Reading a minibinder interface on the quinol monooxygenase YgiN

The target, quinol monooxygenase YgiN from Hyphomicrobiales, has this sequence: MSYIVVARWVAKKEHQGDIERILQEFVPQCLTEPGCRSFVAHQSVERPQEFLLYEHYGEEKDFTDHQATSHFKELVLQRAVPLLESRERVPYRILA

The starting design, a 93-residue minibinder, has this one: GMSPLVKQAIKLVKQILAQVEKVGPNRAFSDPKIQKLQRQHRKVVKQMTDDEKYELAAYLSDVLKNGSPDYTEIVYSLLAALGVKIFKEAINR

Here is the predicted structure of the unmutated complex.
């Protein structure tokens, strides 16, 4: 069953540009994963420190594999996390 | 001995990790109890000297190396709250 992940990142004020660059590097690498069907990063128009990640995996295991990739460790854990004020992640299933 | 602030922060970390065990790593970042505990942890960390922050970082680094992989993301967040220099040193140990 398809597995949707919606992530919300809030960058520290002085680091929103850094998060933009990280996501620009990260998204293409996510799209090389066999289990990642779609990955789109959005920046809020009204609050540019806020980003929405819409992630579509073939199944839940594909999201687990995504978290085990070298690009997740390098770009998310090591580079993005220290520059974020907060983040959340919530799974969804497709209804329509 | 360990400072009271470091002991307090470690108690909060243990509560956070216990809640991660209950809700799973995917739901940890949206879990209201974990969010509340992280806010409390940040308040304790704000009161710390640099020496106390390094002591807490050593504890968190040990959790990262020796604990469940389900803790990895939350421990990275807790380390990042200690500041960029301490964070980089902890993840490279």
């Amino acid at each position: 069953m398809s597995y949707i992940v919606v992530a919300r990142w809030v960058a520290k004020k002085e680091h929103q540009g850094d998060i933009e660059r990280i996501l620009q590097e990260f998204v293409p690498q996510c799209l090389t994963e066999p289990g990642c069907r779609s990955f789109v990063a959005h920046q809020s128009v009204e609050r540019p420190q806020e980003f929405l990640l819409y992630e579509h995996y073939g199944e839940e295991k594909d999201f687990t594999d995504h978290q085990a990739t070298s690009h997740f460790k390098e770009l998310v854990l090591q580079r993005a996390v220290p520059l974020l004020e907060s983040r959340e992640r919530v799974p969804y299933r497709i209804l329509a | 001995g360990m400072s009271p602030l470091v002991k307090q922060a470690i108690k909060l970390v243990k509560q956070i990790l216990a809640q991660v065990e209950k809700v799973g790593p995917n739901r940890a970042f949206s879990d209201p109890k974990i969010q509340k505990l992280q806010r409390q942890h940040r308040k304790v960390v704000k009161q710390m000297t640099d020496d106390e922050k390094y002591e807490l970082a050593a504890y968190l680094s040990d959790v990262l190396k020796n604990g469940s992989p389900d803790y990895t993301e939350i421990v990275y967040s807790l380390l990042a709250a200690l500041g960029v220099k301490i964070f980089k040193e902890a993840i490279n140990r």

The target's site joins a helical surface, including F63, Q67, F72, L77, V81 and P82, to a strand carrying R87 and R89. The binder meets it with a loop holding N26 and F29, and with helices 4 and 5. All structures and binding outcomes here are computed, not measured. Each mutant is built from the best design so far, called the reference, and compared with it. Swaps always name binder residues.

What does Q19E+K88Y do to the starting design? The mutant is a far better predicted binder. Position 19, in helix 1, makes no lasting contact with either side chain. In helix 5, K88 also lacked a partner, but Y88 rests against target P82, and binder N26 and R27 gain contacts with target T64 and P91. Aromatic rings pair well with proline, so the tyrosine is the likelier cause, though it is not tested alone. Both swaps enter the reference.

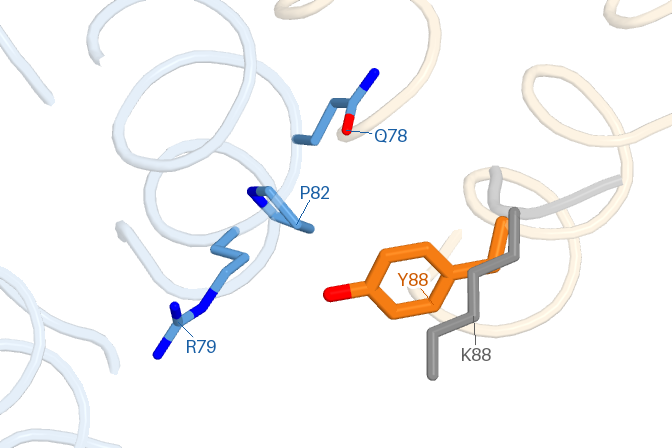
K88Y beside target Q78, R79 and P82, with the old side chain gray, the new one orange and target residues blue. Throughout, dashed lines are the polar contacts of just the one model drawn; the text counts only contacts that most of the models share.

How does S77D, in helix 4, fare? It is predicted to bind more tightly. The serine only grazed target V81 and R87, whereas the aspartate forms a salt bridge with R87. That charge pairing probably outweighs a lost contact between binder I91 and target Q78. D77 is carried forward.

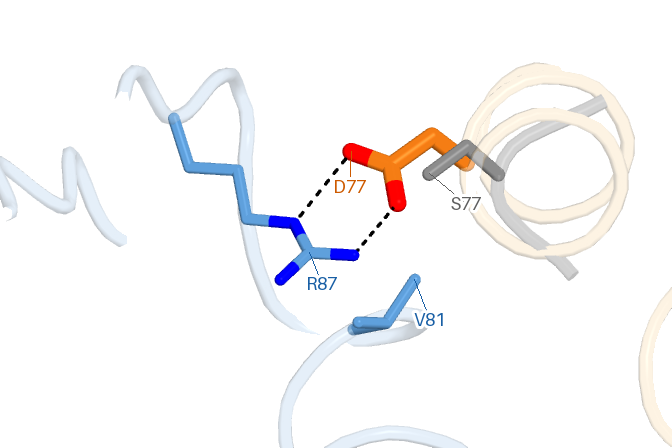
S77D with target V81 and R87.

What follows from E19Q+E73Q? The modelled interface improves. Position 19 returns to glutamine, still without a partner. In helix 4, E73 formed salt bridges with target R87 and R89 and touched F72. Q73 hydrogen-bonds to both arginines and to target Q67, and lies against F72 and L77. A neutral amide, which both donates and accepts hydrogen bonds, may suit this partly nonpolar spot better than a charge. The pair is kept.

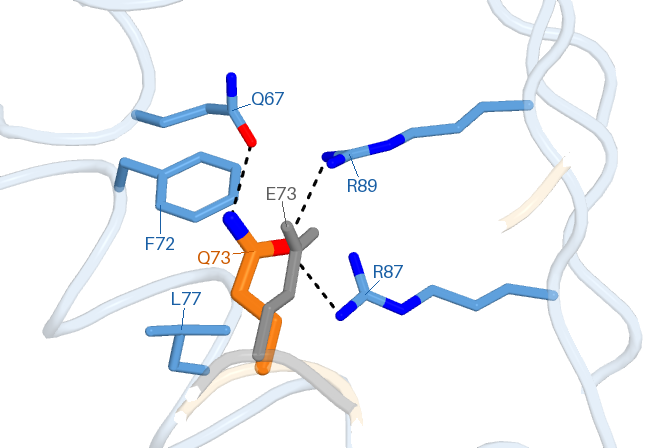
E73Q among target Q67, F72, L77, R87 and R89.

What about Q73D+F87Y? It is predicted to bind much more weakly. D73 restores the salt bridges, but the shorter side chain loses target Q67, F72 and L77. In helix 5, Y87 keeps the phenylalanine's contact with target P82, adds V81 and hydrogen-bonds to the L77 backbone. Meanwhile, backbone hydrogen bonds from binder F29 to target R89 and from binder A80 to target K12 disappear. Either swap could be responsible, and neither is kept.

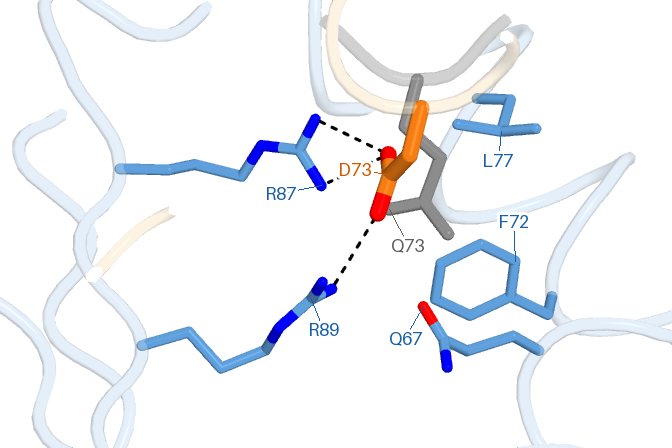
Q73D with target Q67, F72, L77, R87 and R89.

How does N26L+F87M compare? The modelled interaction gets much weaker. In the loop, N26 hydrogen-bonded to target E60, T64 and Q67 while touching F63. Leucine sits against E60 and F63 but has no polar group to make those bonds. M87 still meets target P82, so the lost network is the more visible explanation, although the swaps are not separated. The reference stands.

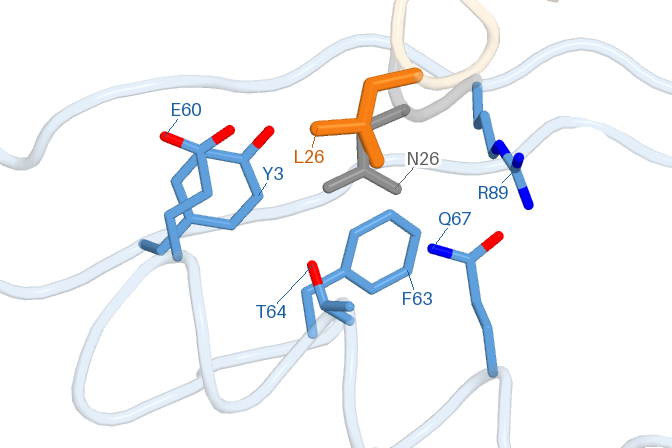
N26L near target E60, F63, T64 and Q67.

What happens with R42V+F87W? This is a poorer predicted binder, and it is set aside. R42, in helix 2, only brushed target E85 and S86, and valine holds no contact. W87 spreads beyond target P82 to L77 and Q78. The contacts do not explain the decline well, but a broader footprint clearly guarantees nothing.

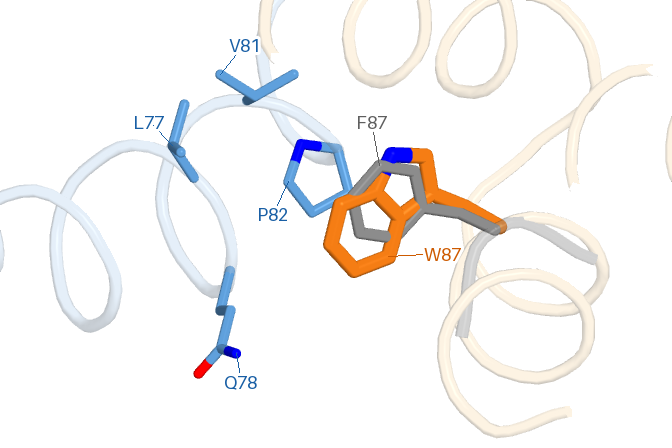
F87W with target L77, Q78, V81 and P82.

Where does F29E+Y76W lead? The pair is predicted to be strongly deleterious. The loop's F29 lay against target R87 and R89 and shared a backbone hydrogen bond with R89. E29 trades all this for salt bridges to the same arginines. In helix 4, W76 retains target L77 and adds Q78, while binder A80 loses target K12 and P82. The arginines may favor a flat ring here, or the tryptophan may displace the helix. Both swaps are dropped.

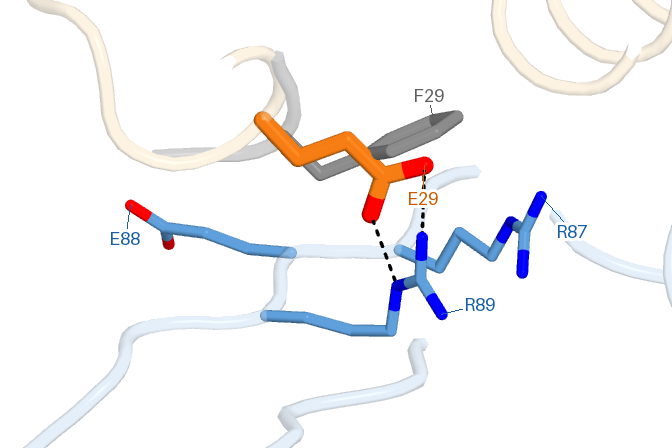
F29E beside target R87, E88 and R89.

What is the effect of D77P? The mutant is a far poorer predicted binder, with no reliable placement on the target. Proline cannot make the aspartate's salt bridge to target R87, and, lacking a backbone NH, it may also distort helix 4. D77 stays.

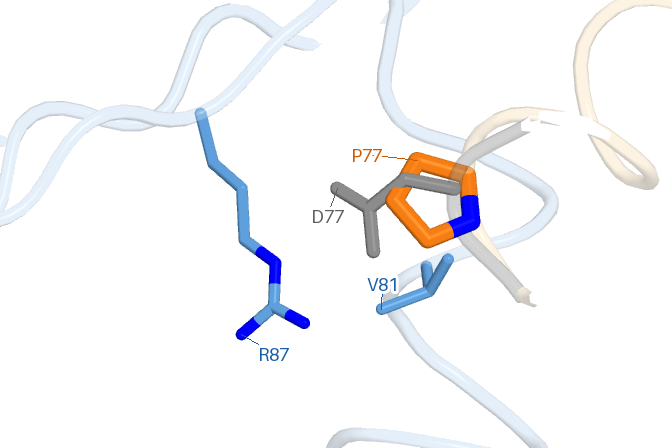
D77P overlaid on the reference pose, with target V81 and R87.

And A80M, further along helix 4? Predicted binding is much weaker, and the binder's position becomes uncertain. A80 nestles against target V81 and P82, with a backbone hydrogen bond to K12. Such a close approach probably leaves no room for methionine, so alanine remains.

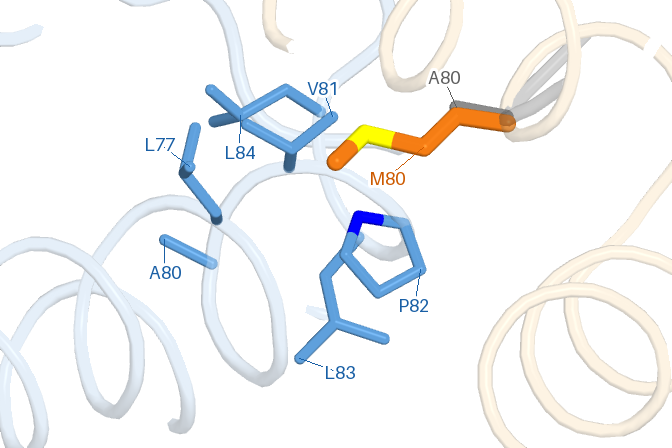
A80M overlaid on the reference pose, near target L77, V81, P82 and L83.

What does R42K+D77M bring? The modelled interface deteriorates sharply, leaving no dependable arrangement to inspect. Lysine preserves the charge at a position that hardly met the target, whereas methionine removes the acid paired with target R87. The latter is the likelier culprit, and neither swap is retained.

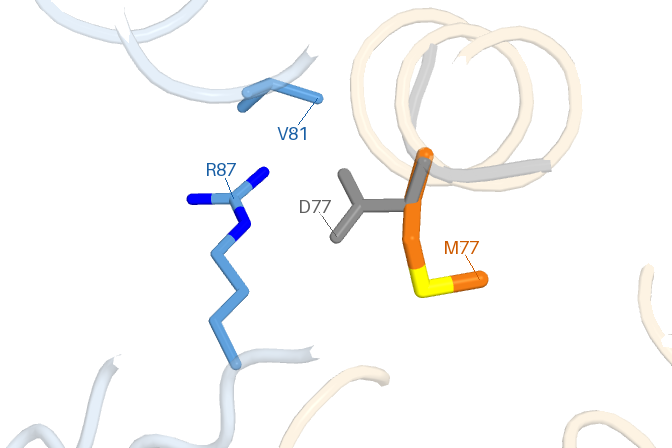
D77M overlaid on the reference pose, with target V81 and R87.

How does the loop respond to F29Y+S30T? The mutant is predicted to bind far more weakly. Y29 still lies against target R87 and R89 and adds a hydrogen bond to R87, but the backbone bond to R89 is gone. T30 touches target V90 as serine did, while binder R27 loses target P91. Together these small additions seem to unseat the loop from the strand, and the reference is unchanged.

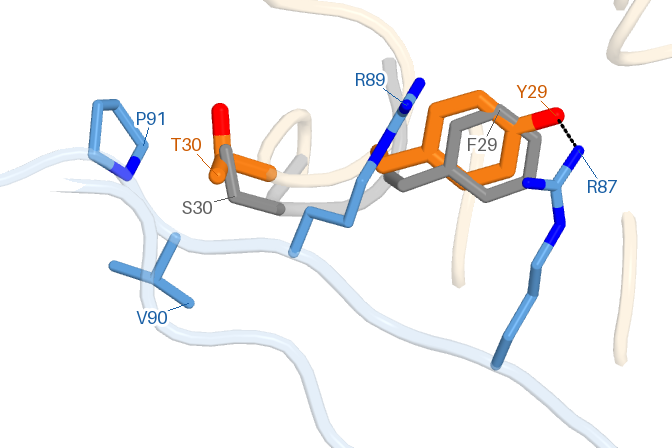
F29Y+S30T along target R87, R89, V90 and P91.

What comes of A80L+I91V? The modelled interaction weakens greatly. L80 still touches target V81 and P82, but the bond to K12 is lost, as are loop contacts with target R89, V90 and P91. In helix 5, position 91 only skims target Q78 with either residue. As with methionine, bulk at 80 may push the binder out of place. The pair is discarded.

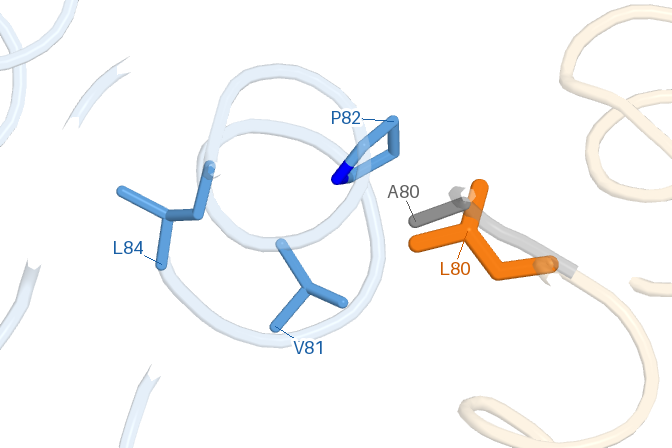
A80L against target V81, P82 and L84.

What about R27F+D77W? Predicted binding falls steeply, and no trustworthy complex emerges. The loop gives up the arginine that lay against target P91, and helix 4 exchanges its salt bridge to target R87 for a bulky ring. Their shares are unknown, but the result fits the other replacements of D77. Neither is adopted.

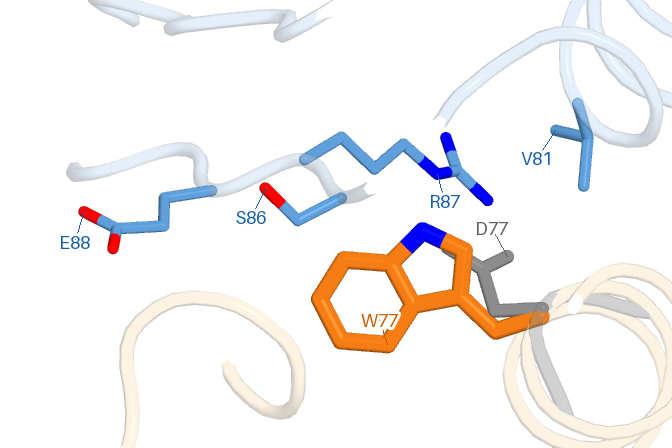
D77W overlaid on the reference pose, near target V81, S86, R87 and E88.

What does S30T do by itself? It is predicted to be strongly deleterious. Threonine keeps the contact with target V90, yet binder R27 loses target P91, binder F29 loses its backbone bond to target R89, and binder D77 fits less closely against target R87. The extra methyl group probably shifts the loop. S30 stays, and since this swap suffices for a large predicted loss, the earlier pair says little about Y29.

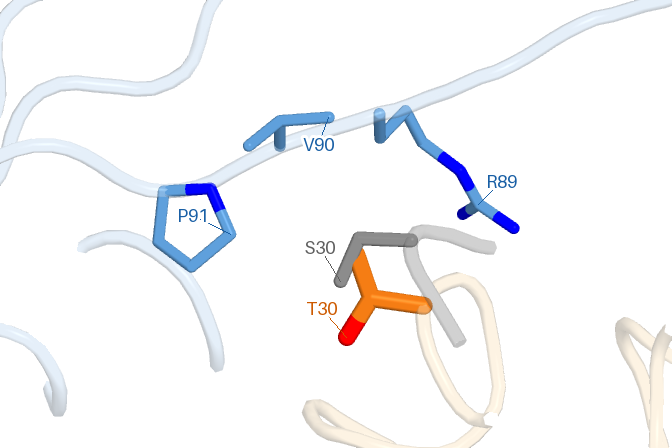
S30T with target R89, V90 and P91.

How does A80K fare? It is a much poorer predicted binder, with no well-defined docking position. A long, charged side chain replaces the methyl group that fitted against target V81 and P82. Crowding would explain all the swaps tried here, and repulsion from target K12 may add to it. A80 is retained.

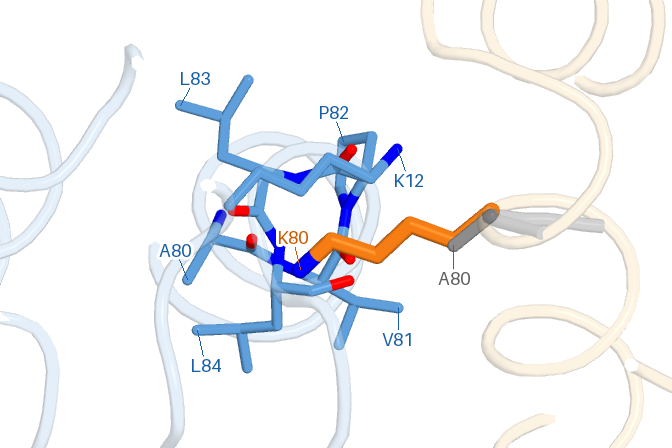
A80K overlaid on the reference pose, near target K12, V81, P82 and L83.

What is the result of R42S+F87Y? The modelled interface deteriorates markedly. S42 gives up the arginine's faint contact with target E85 and S86. Y87 again reaches target V81 and the L77 backbone, and again the backbone bonds at binder F29 and A80 vanish. The repetition suggests that the hydroxyl repositions the binder, although F87Y is never isolated. The reference holds.

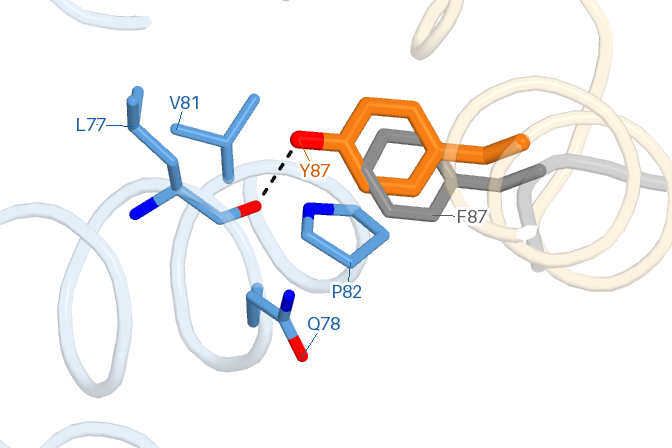
F87Y beside target L77, Q78, V81 and P82.

What happens with R27N+R42H? It is predicted to bind more weakly. The shorter N27 scarcely reaches target P91, and H42 has no lasting partner. Either loss may matter, since every mutant altering R42 also changes another position. Neither swap is kept.

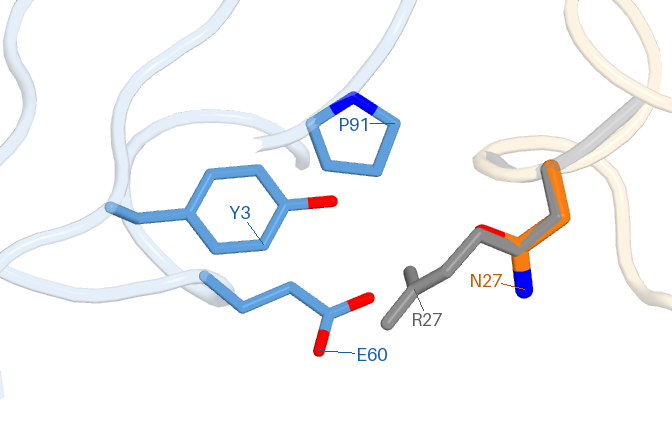
R27N with target Y3, E60 and P91.

The best design overall is the reference reached with E19Q+E73Q. It differs from the start by E73Q+S77D+K88Y, is a far better predicted binder, and has a confidently modelled interface.

Its sequence is: GMSPLVKQAIKLVKQILAQVEKVGPNRAFSDPKIQKLQRQHRKVVKQMTDDEKYELAAYLSDVLKNGSPDYTQIVYDLLAALGVKIFYEAINR

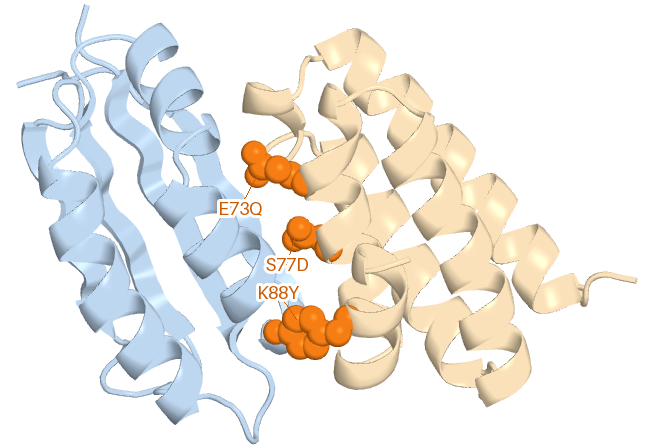
The final complex, with the target pale blue, the binder pale orange and side chains that differ from the start as orange spheres.

For this target, the predictions favor an acid at binder position 77 to pair with target R87, and a glutamine at 73 to link target Q67, R87 and R89 while touching F72 and L77. Around target P82, they favor a small alanine at 80 and the rings of F87 and Y88, with the tyrosine also hydrogen-bonding to the target Q78 backbone. In the binder's loop, they favor N26 for hydrogen bonds to target E60, T64 and Q67, F29 against the arginines, a small serine at 30 and probably the long R27 against target P91.

The predictions argue against bulk at 80, branching at 30 and losing the acid at 77, and more tentatively against replacing F87. New salt bridges or hydrogen bonds tend not to pay when they come with the loss of the backbone bonds to target R89 and K12.